# Antibody substitutions against a Flavobacteriaceae helix-turn-helix protein

The target is a helix-turn-helix type 11 domain-containing protein from Flavobacteriaceae, possibly just one domain of it. The site combines a helical face, rich in charged residues, with neighboring strands.

Target sequence: MVLRKYINRIEQLDQLIRLESTGNPEECAKKLNISKRSLYSLIDELKKDFKCPIIYSRHKRSYIYTKEGTISGFHFKSKYKIKSK

Starting antibody Fv: VH: EVQLVESGAEVKKPGSSVKVSCKASGGTFRLNEFSWVRQAPGQGLEWMGGIEILEGVPNYAQKFQGRVTITADRSTSTVYMELSGLRSEDTAVYYCARASPYGDPGTLDLWGRGTLVTVSS VL: QSVLTQPPSASGTPGQRVTISCSGSSSNIGTNDVYWYQQLPGTAPKLLIYRNYERASGVPDRFSGSKSGTSASLAISGLRSEDEADYYCATWDDSLDGQVFGGGTKLTVL

Computed backbone of the complex, before any changes:
Amino acid sequence: MVLRKYINRIEQLDQLIRLESTGNPEECAKKLNISKRSLYSLIDELKKDFKCPIIYSRHKRSYIYTKEGTISGFHFKSKYKIKSK
Amino acid sequence: EVQLVESGAEVKKPGSSVKVSCKASGGTFRLNEFSWVRQAPGQGLEWMGGIEILEGVPNYAQKFQGRVTITADRSTSTVYMELSGLRSEDTAVYYCARASPYGDPGTLDLWGRGTLVTVSS
Amino acid sequence: QSVLTQPPSASGTPGQRVTISCSGSSSNIGTNDVYWYQQLPGTAPKLLIYRNYERASGVPDRFSGSKSGTSASLAISGLRSEDEADYYCATWDDSLDGQVFGGGTKLTVL
């Protein structure tokens, strides 16, 4: 429930950033129905933990991505290592 | 580690122009916004304008509109500020500063040491 | 020209708590985040507080910021002699489409 709500907000924010339609931080927070403080935490986490190349563009009045890409969610990745004899 | 290195002090005559440079070393230059802020002797800080490097879009304070030109050269990671029609009241230390790309406009998280421009006859 | 109003001076003794006010309007502090800069004598300004209350890297937790309505405040607890400096608030002004600074507050540590 808490995790699903958080993931939904990430997906919404990702879509707004791709469309270059977030608005400024206050407008973006309103679109996501969260506080501005929560928005800043979400942006900071996306940049720090998910390495999302997000900047804010004043003239576009939006957060934007500076590179094409996708957010890889939580994935268990089985690493098949070379086995010993 | 990003550093901002500005050009050296200048003495100018009234009516002339000055062009101050600011070289950014380290970091990703093209993703930043840079501002020029000046400080007259014994006075406070005054924002002159800035430039968004990625889009190449300058923005000028109304007071300086028509007298200031802010440009950038990506190949040398350098931002320039040119102020024309100099008067004695333009005597100040001119700072370049980097605006944070993450927050509201106006967060200047890294500053150069400043360039003194003196306007005298 | 200062769009944001700060007291021109403030003072305290070591160990005290001091606050510096910053008064603006609905077009600046009312809609945009407030930043605080410290300027030690003879040096460039240094970012202290961003997003109204977040401390910049390396800034001790005795510095704190707050915002209410169209006003902001910087608080310094456990005042030390090295805190003697000029302090500026700043924000974006939507009407002027530009950054605005307060006039600065000279803090003296007695």

Numbering runs sequentially along each chain. All structures and effects come from computation, not experiment.

Initially, the light chain faces target K36, R37, Y40 and D44, while the heavy chain mainly covers target Y56 to K60. Each mutant is compared with the template, the best design so far.

## Heavy-chain L54F and P105L

What do larger hydrophobic side chains do in CDR-H2 and CDR-H3? They give a predicted gain and become the template. L54 only grazes target I55, I64 and T66, whereas F54 rests against them, plausibly covering this largely nonpolar patch better. L105 keeps proline's contact with target Y56 and adds R58.

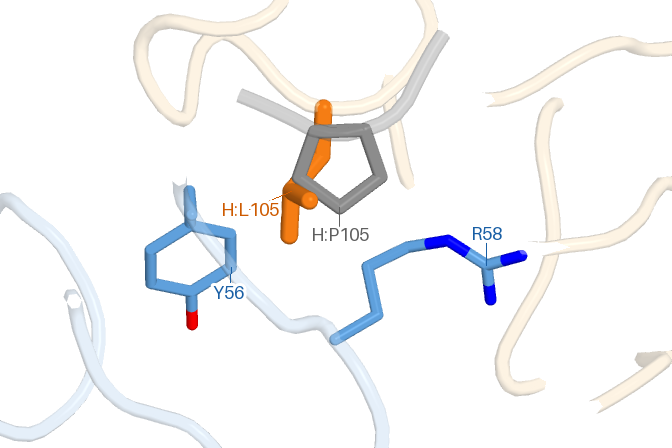
Heavy-chain P105L beside target Y56 and R58, with the old side chain gray, the new orange and target residues blue. These views use one predicted model apiece and draw its polar contacts as dashes; only those that persist from model to model count as bonds in the text.

## Heavy-chain E55Y and light-chain N52D

How does this CDR-H2 and CDR-L2 pair fare? It scores above the template and is carried forward. Y55 gives up glutamate's salt bridge to target K60 but lies against S57, H59, K60 and I64, so broader packing may outweigh the charge pair. Light-chain 52 has no consistent contact either way.

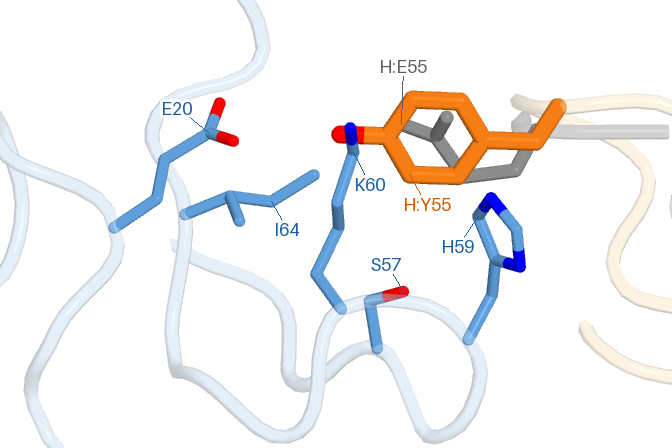
Heavy-chain E55Y with target E20, S57, H59, K60 and I64.

## Heavy-chain Y55R and D104N, light-chain R51L

What follows from changing three charges? A large predicted loss, with no reliable binding arrangement to inspect. The mutant removes the Y55 ring and light-chain R51's salt bridge to target D44, and either could matter. D104, in CDR-H3, only skims target Y40 in the template.

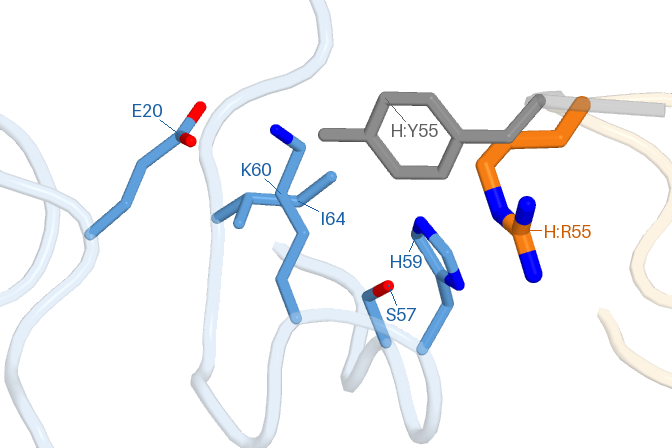
Heavy-chain Y55R with target E20, S57, H59, K60 and I64.

## Heavy-chain E33A and P101Y, light-chain D33Y

Are these substitutions across three loops tolerated? They are predicted to be severely damaging, and the antibody cannot be placed with confidence. In the template, heavy-chain E33 pairs with target R58, light-chain D33 pairs with K36, and P101 makes a backbone hydrogen bond to K47. Their contributions cannot be separated.

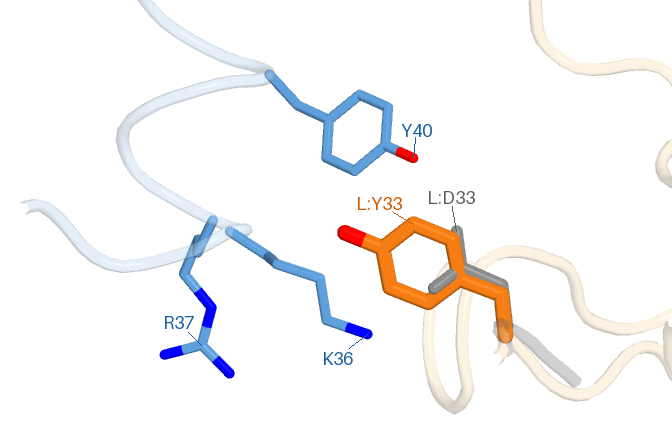
Light-chain D33Y with target K36, R37 and Y40.

## Heavy-chain F54S and P101W

What if CDR-H2 loses a ring and CDR-H3 gains one? The mutant scores below the template. Serine seems too small to reach target I55, I64 and T66, and W101 loses the backbone hydrogen bond to K47 without finding another partner.

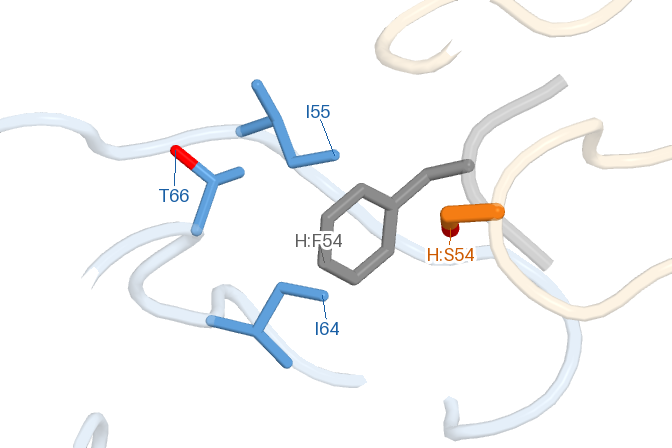
Heavy-chain F54S with target I55, I64 and T66.

## Heavy-chain L105P and light-chain Y53D

How does restoring proline combine with an acid in CDR-L2? The pair is predicted to be neutral, so the template stays. P105 keeps target Y56 and exchanges R58 for P25, while D53 replaces ring packing against R37 with a salt bridge. Both positions may be flexible, or their effects may cancel.

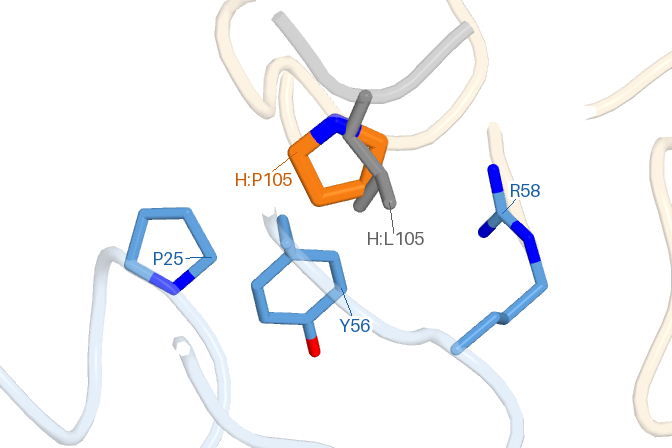
Heavy-chain L105P with target P25, Y56 and R58.

## Heavy-chain Y102W and D104N, light-chain D33P

What do two CDR-H3 substitutions do alongside a CDR-L1 proline? They are computed to be unfavorable. W102 meets target K47 as tyrosine does, and position 104 remains marginal. The likeliest cost is light-chain P33, which forms neither aspartate's salt bridge to K36 nor its hydrogen bond to Y40.

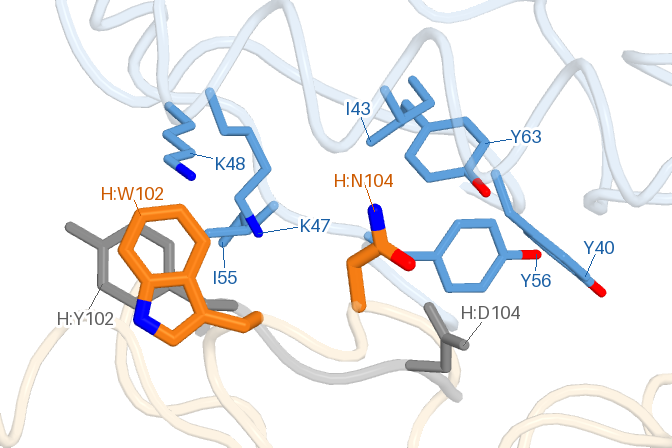
Heavy-chain Y102W and D104N with target Y40, K47, Y56 and nearby residues.

## Heavy-chain E33W and E52H

Can rings replace glutamates in CDR-H1 and CDR-H2? This mutant scores far below the template and yields no dependable complex. Besides the E33 salt bridge, it removes E52, which hydrogen-bonds to target S57 and the backbone of R58 and H59. Histidine probably cannot reproduce that network.

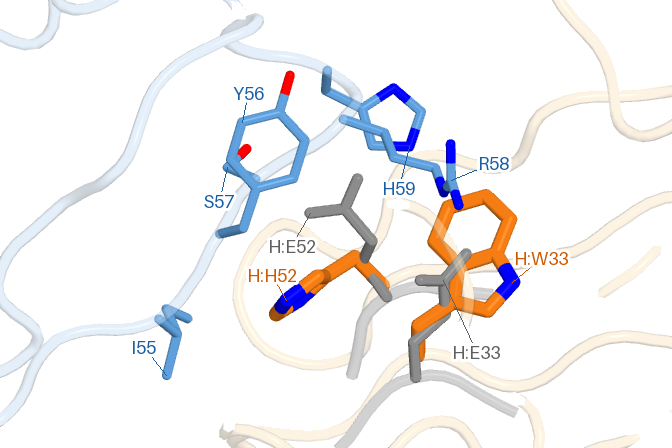
Heavy-chain E52H and E33W with target I55, Y56, S57, R58 and H59.

## Heavy-chain E52T and light-chain W92Q

What about smaller polar residues in CDR-H2 and CDR-L3? They are predicted to be strongly deleterious. T52 loses all of glutamate's contacts with target S57, R58 and H59, probably through shorter reach. Q92 only brushes R58, where tryptophan offers a broad face suited to arginine.

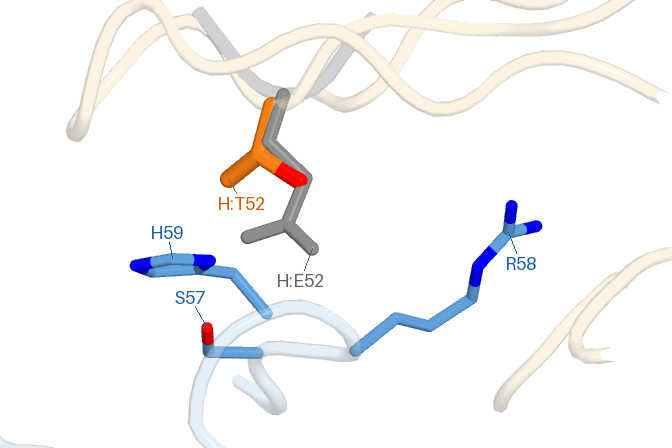
Heavy-chain E52T with target S57, R58 and H59.

## Heavy-chain F54L and light-chain D33R

How does leucine's return fare with a CDR-L1 charge reversal? The result is a large predicted loss. L54 makes only glancing contact with target I55 and I64. R33 pairs with target D44 but gives up the K36 salt bridge and Y40 hydrogen bond, and heavy-chain E52 loses some packing. The new salt bridge apparently cannot compensate.

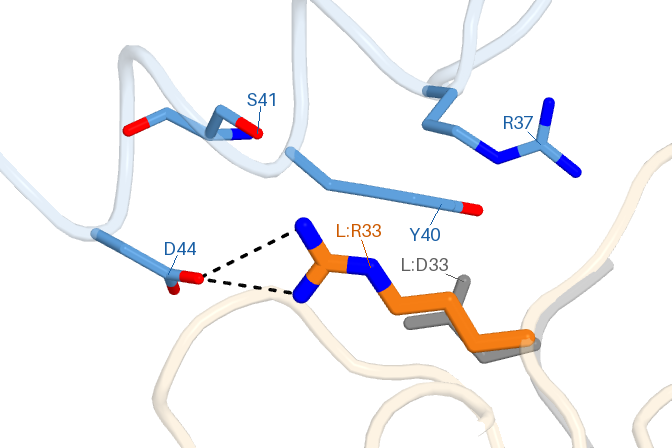
Light-chain D33R with target R37, Y40, S41 and D44, the old binder overlaid on the new pose.

## Light-chain T31H and Y53Q

What if a ring is added in CDR-L1 and removed from CDR-L2? The pair is predicted to be tolerated, without gain, and is not kept. H31 settles against target E26 and E27, where threonine only grazes E26, while Q53 loses most of the contact with R37.

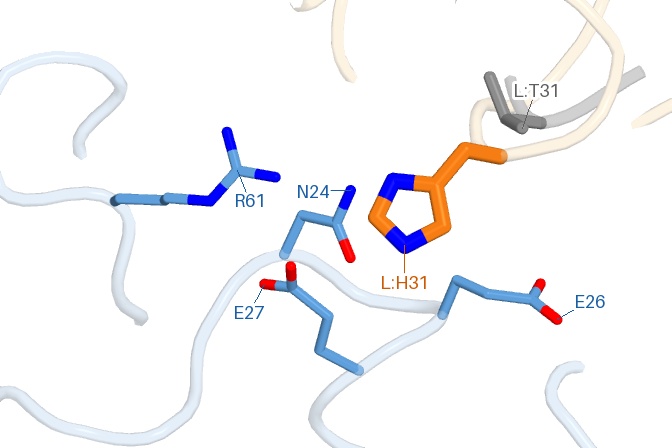
Light-chain T31H with target N24, E26, E27 and R61.

## Heavy-chain L105D and light-chain Y53V

Do these two positions accept other chemistry? The mutant scores level with the template, which stays. D105 exchanges packing against target Y56 and R58 for a backbone hydrogen bond to R58, and V53 loses R37. Neither original side chain appears essential.

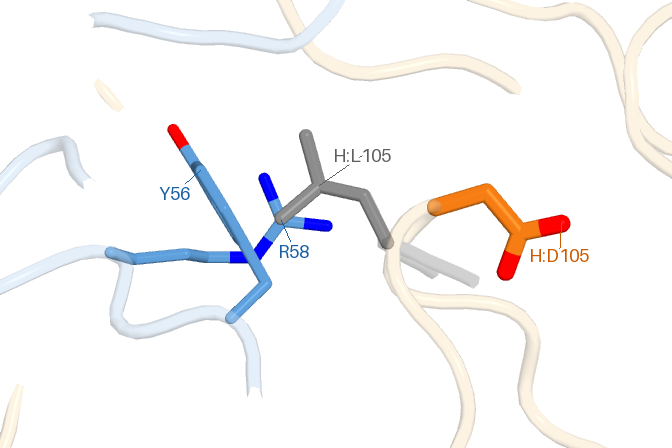
Heavy-chain L105D with target Y56 and R58.

## Heavy-chain L31I, E33T and Y102D

How does reshaping CDR-H1 and CDR-H3 fare? It is predicted to be beneficial and becomes the template. I31 adds target I55 to leucine's T66 contact, and heavy-chain R30 gains a hydrogen bond to the T66 backbone. However, T33 loses the R58 salt bridge, D102 only skims D44 and K47, and F54 loses I55. The contacts only partly explain the gain, but E33 is evidently dispensable here.

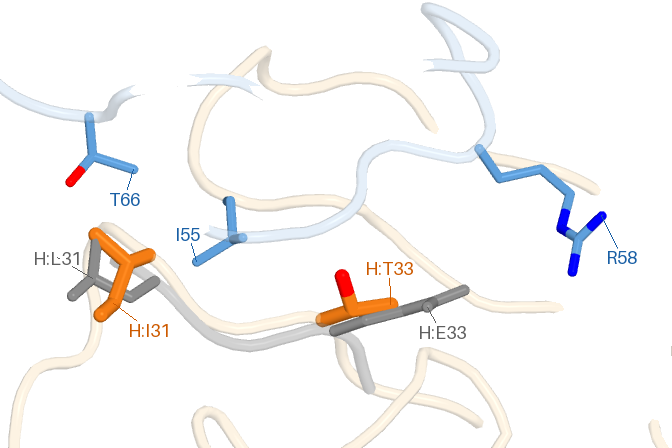
Heavy-chain L31I and E33T with target I55, R58 and T66.

## Heavy-chain D102W and light-chain A56P

What do a CDR-H3 tryptophan and a CDR-L2 proline contribute? They are predicted to be neutral and are not kept. W102 lies against target D44, K47 and K48, while light-chain 56 stays out of contact. Extra contact does not guarantee a gain.

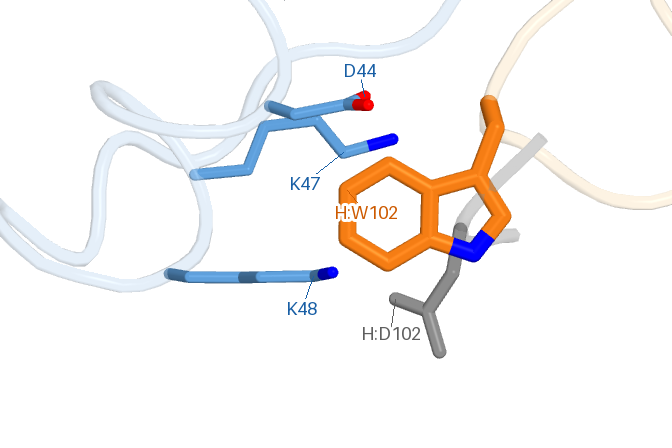
Heavy-chain D102W with target D44, K47 and K48.

## Heavy-chain F54I, light-chain N32Y and D33W

What happens with isoleucine in CDR-H2 and two aromatics in CDR-L1? The mutant is computed to be highly unfavorable. I54 retains target I64 and T66, and Y32 stays peripheral. W33 contacts K36, R37 and Y40 and still hydrogen-bonds to Y40, but the K36 salt bridge is gone, a plausible cause.

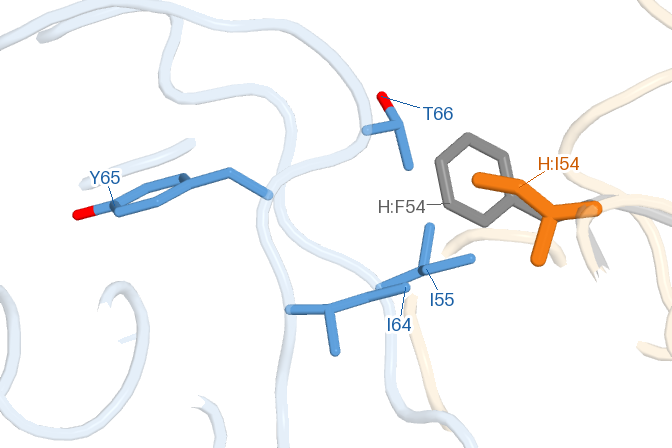
Heavy-chain F54I with target I55, I64, Y65 and T66.

## Heavy-chain Y55K and light-chain D33N

How do a CDR-H2 lysine and a CDR-L1 amide compare? They score far below the template. K55 pairs with target E20 but loses H59 and I64 and puts positive charge beside K60. N33 hydrogen-bonds to K36 and Y40 yet lacks aspartate's charge. Either change could be responsible.

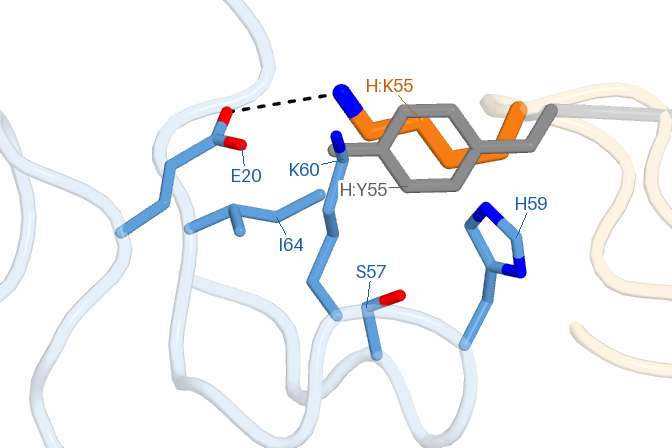
Heavy-chain Y55K with target E20, S57, H59, K60 and I64.

## Heavy-chain R30Y, light-chain R51Y and Y53F

Can aromatics serve at these CDR-H1 and CDR-L2 positions? Together they are predicted to be severely damaging. Y30 loses the hydrogen bond to the target T66 backbone, and Y51 keeps Y40 but loses the D44 salt bridge. F53 drops a hydrogen bond to R37. Since position 53 varies in neutral mutants, the arginines are likelier causes.

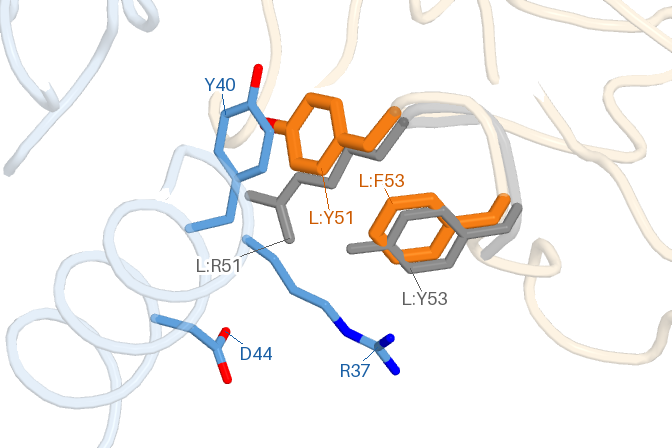
Light-chain R51Y and Y53F with target R37, Y40 and D44.

## The resulting design

The best design carries heavy-chain L31I, E33T, L54F, E55Y, Y102D and P105L, plus light-chain N52D. It scores far above the start, with moderate confidence in its predicted interface.

Final sequence: VH: EVQLVESGAEVKKPGSSVKVSCKASGGTFRINTFSWVRQAPGQGLEWMGGIEIFYGVPNYAQKFQGRVTITADRSTSTVYMELSGLRSEDTAVYYCARASPDGDLGTLDLWGRGTLVTVSS VL: QSVLTQPPSASGTPGQRVTISCSGSSSNIGTNDVYWYQQLPGTAPKLLIYRDYERASGVPDRFSGSKSGTSASLAISGLRSEDEADYYCATWDDSLDGQVFGGGTKLTVL

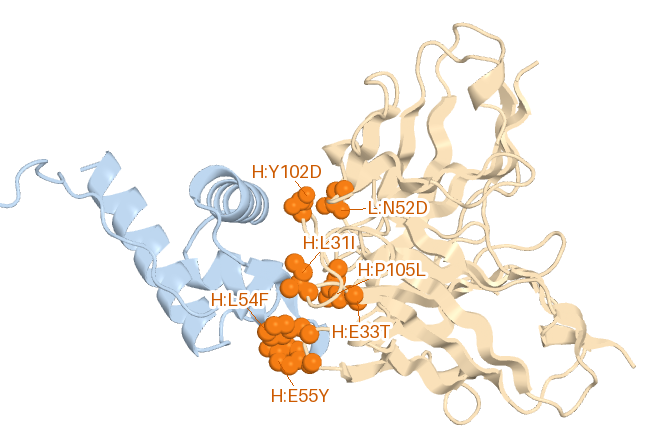
The final complex, target pale blue and binder pale orange, with side chains that differ from the start as orange spheres.

## What the target wants

Every mutant combines substitutions, so single-position preferences are inferences. Around the strands, the predictions favor heavy-chain E52 for hydrogen bonds to target S57, R58 and H59, with aromatics at 54 and 55 covering I64 and its surroundings. Heavy-chain I31 and R30 engage target T66, and light-chain W92 supports R58.

On the helical face, they favor complementary charges: light-chain D33 for target K36 and Y40, and light-chain R51 for D44. Heavy-chain 102 and 105 and light-chain 53 appear permissive.

The predictions argue against replacing heavy-chain E52 or light-chain D33 and R51, shrinking heavy-chain F54, or placing a positive charge at heavy-chain 55 beside target K60.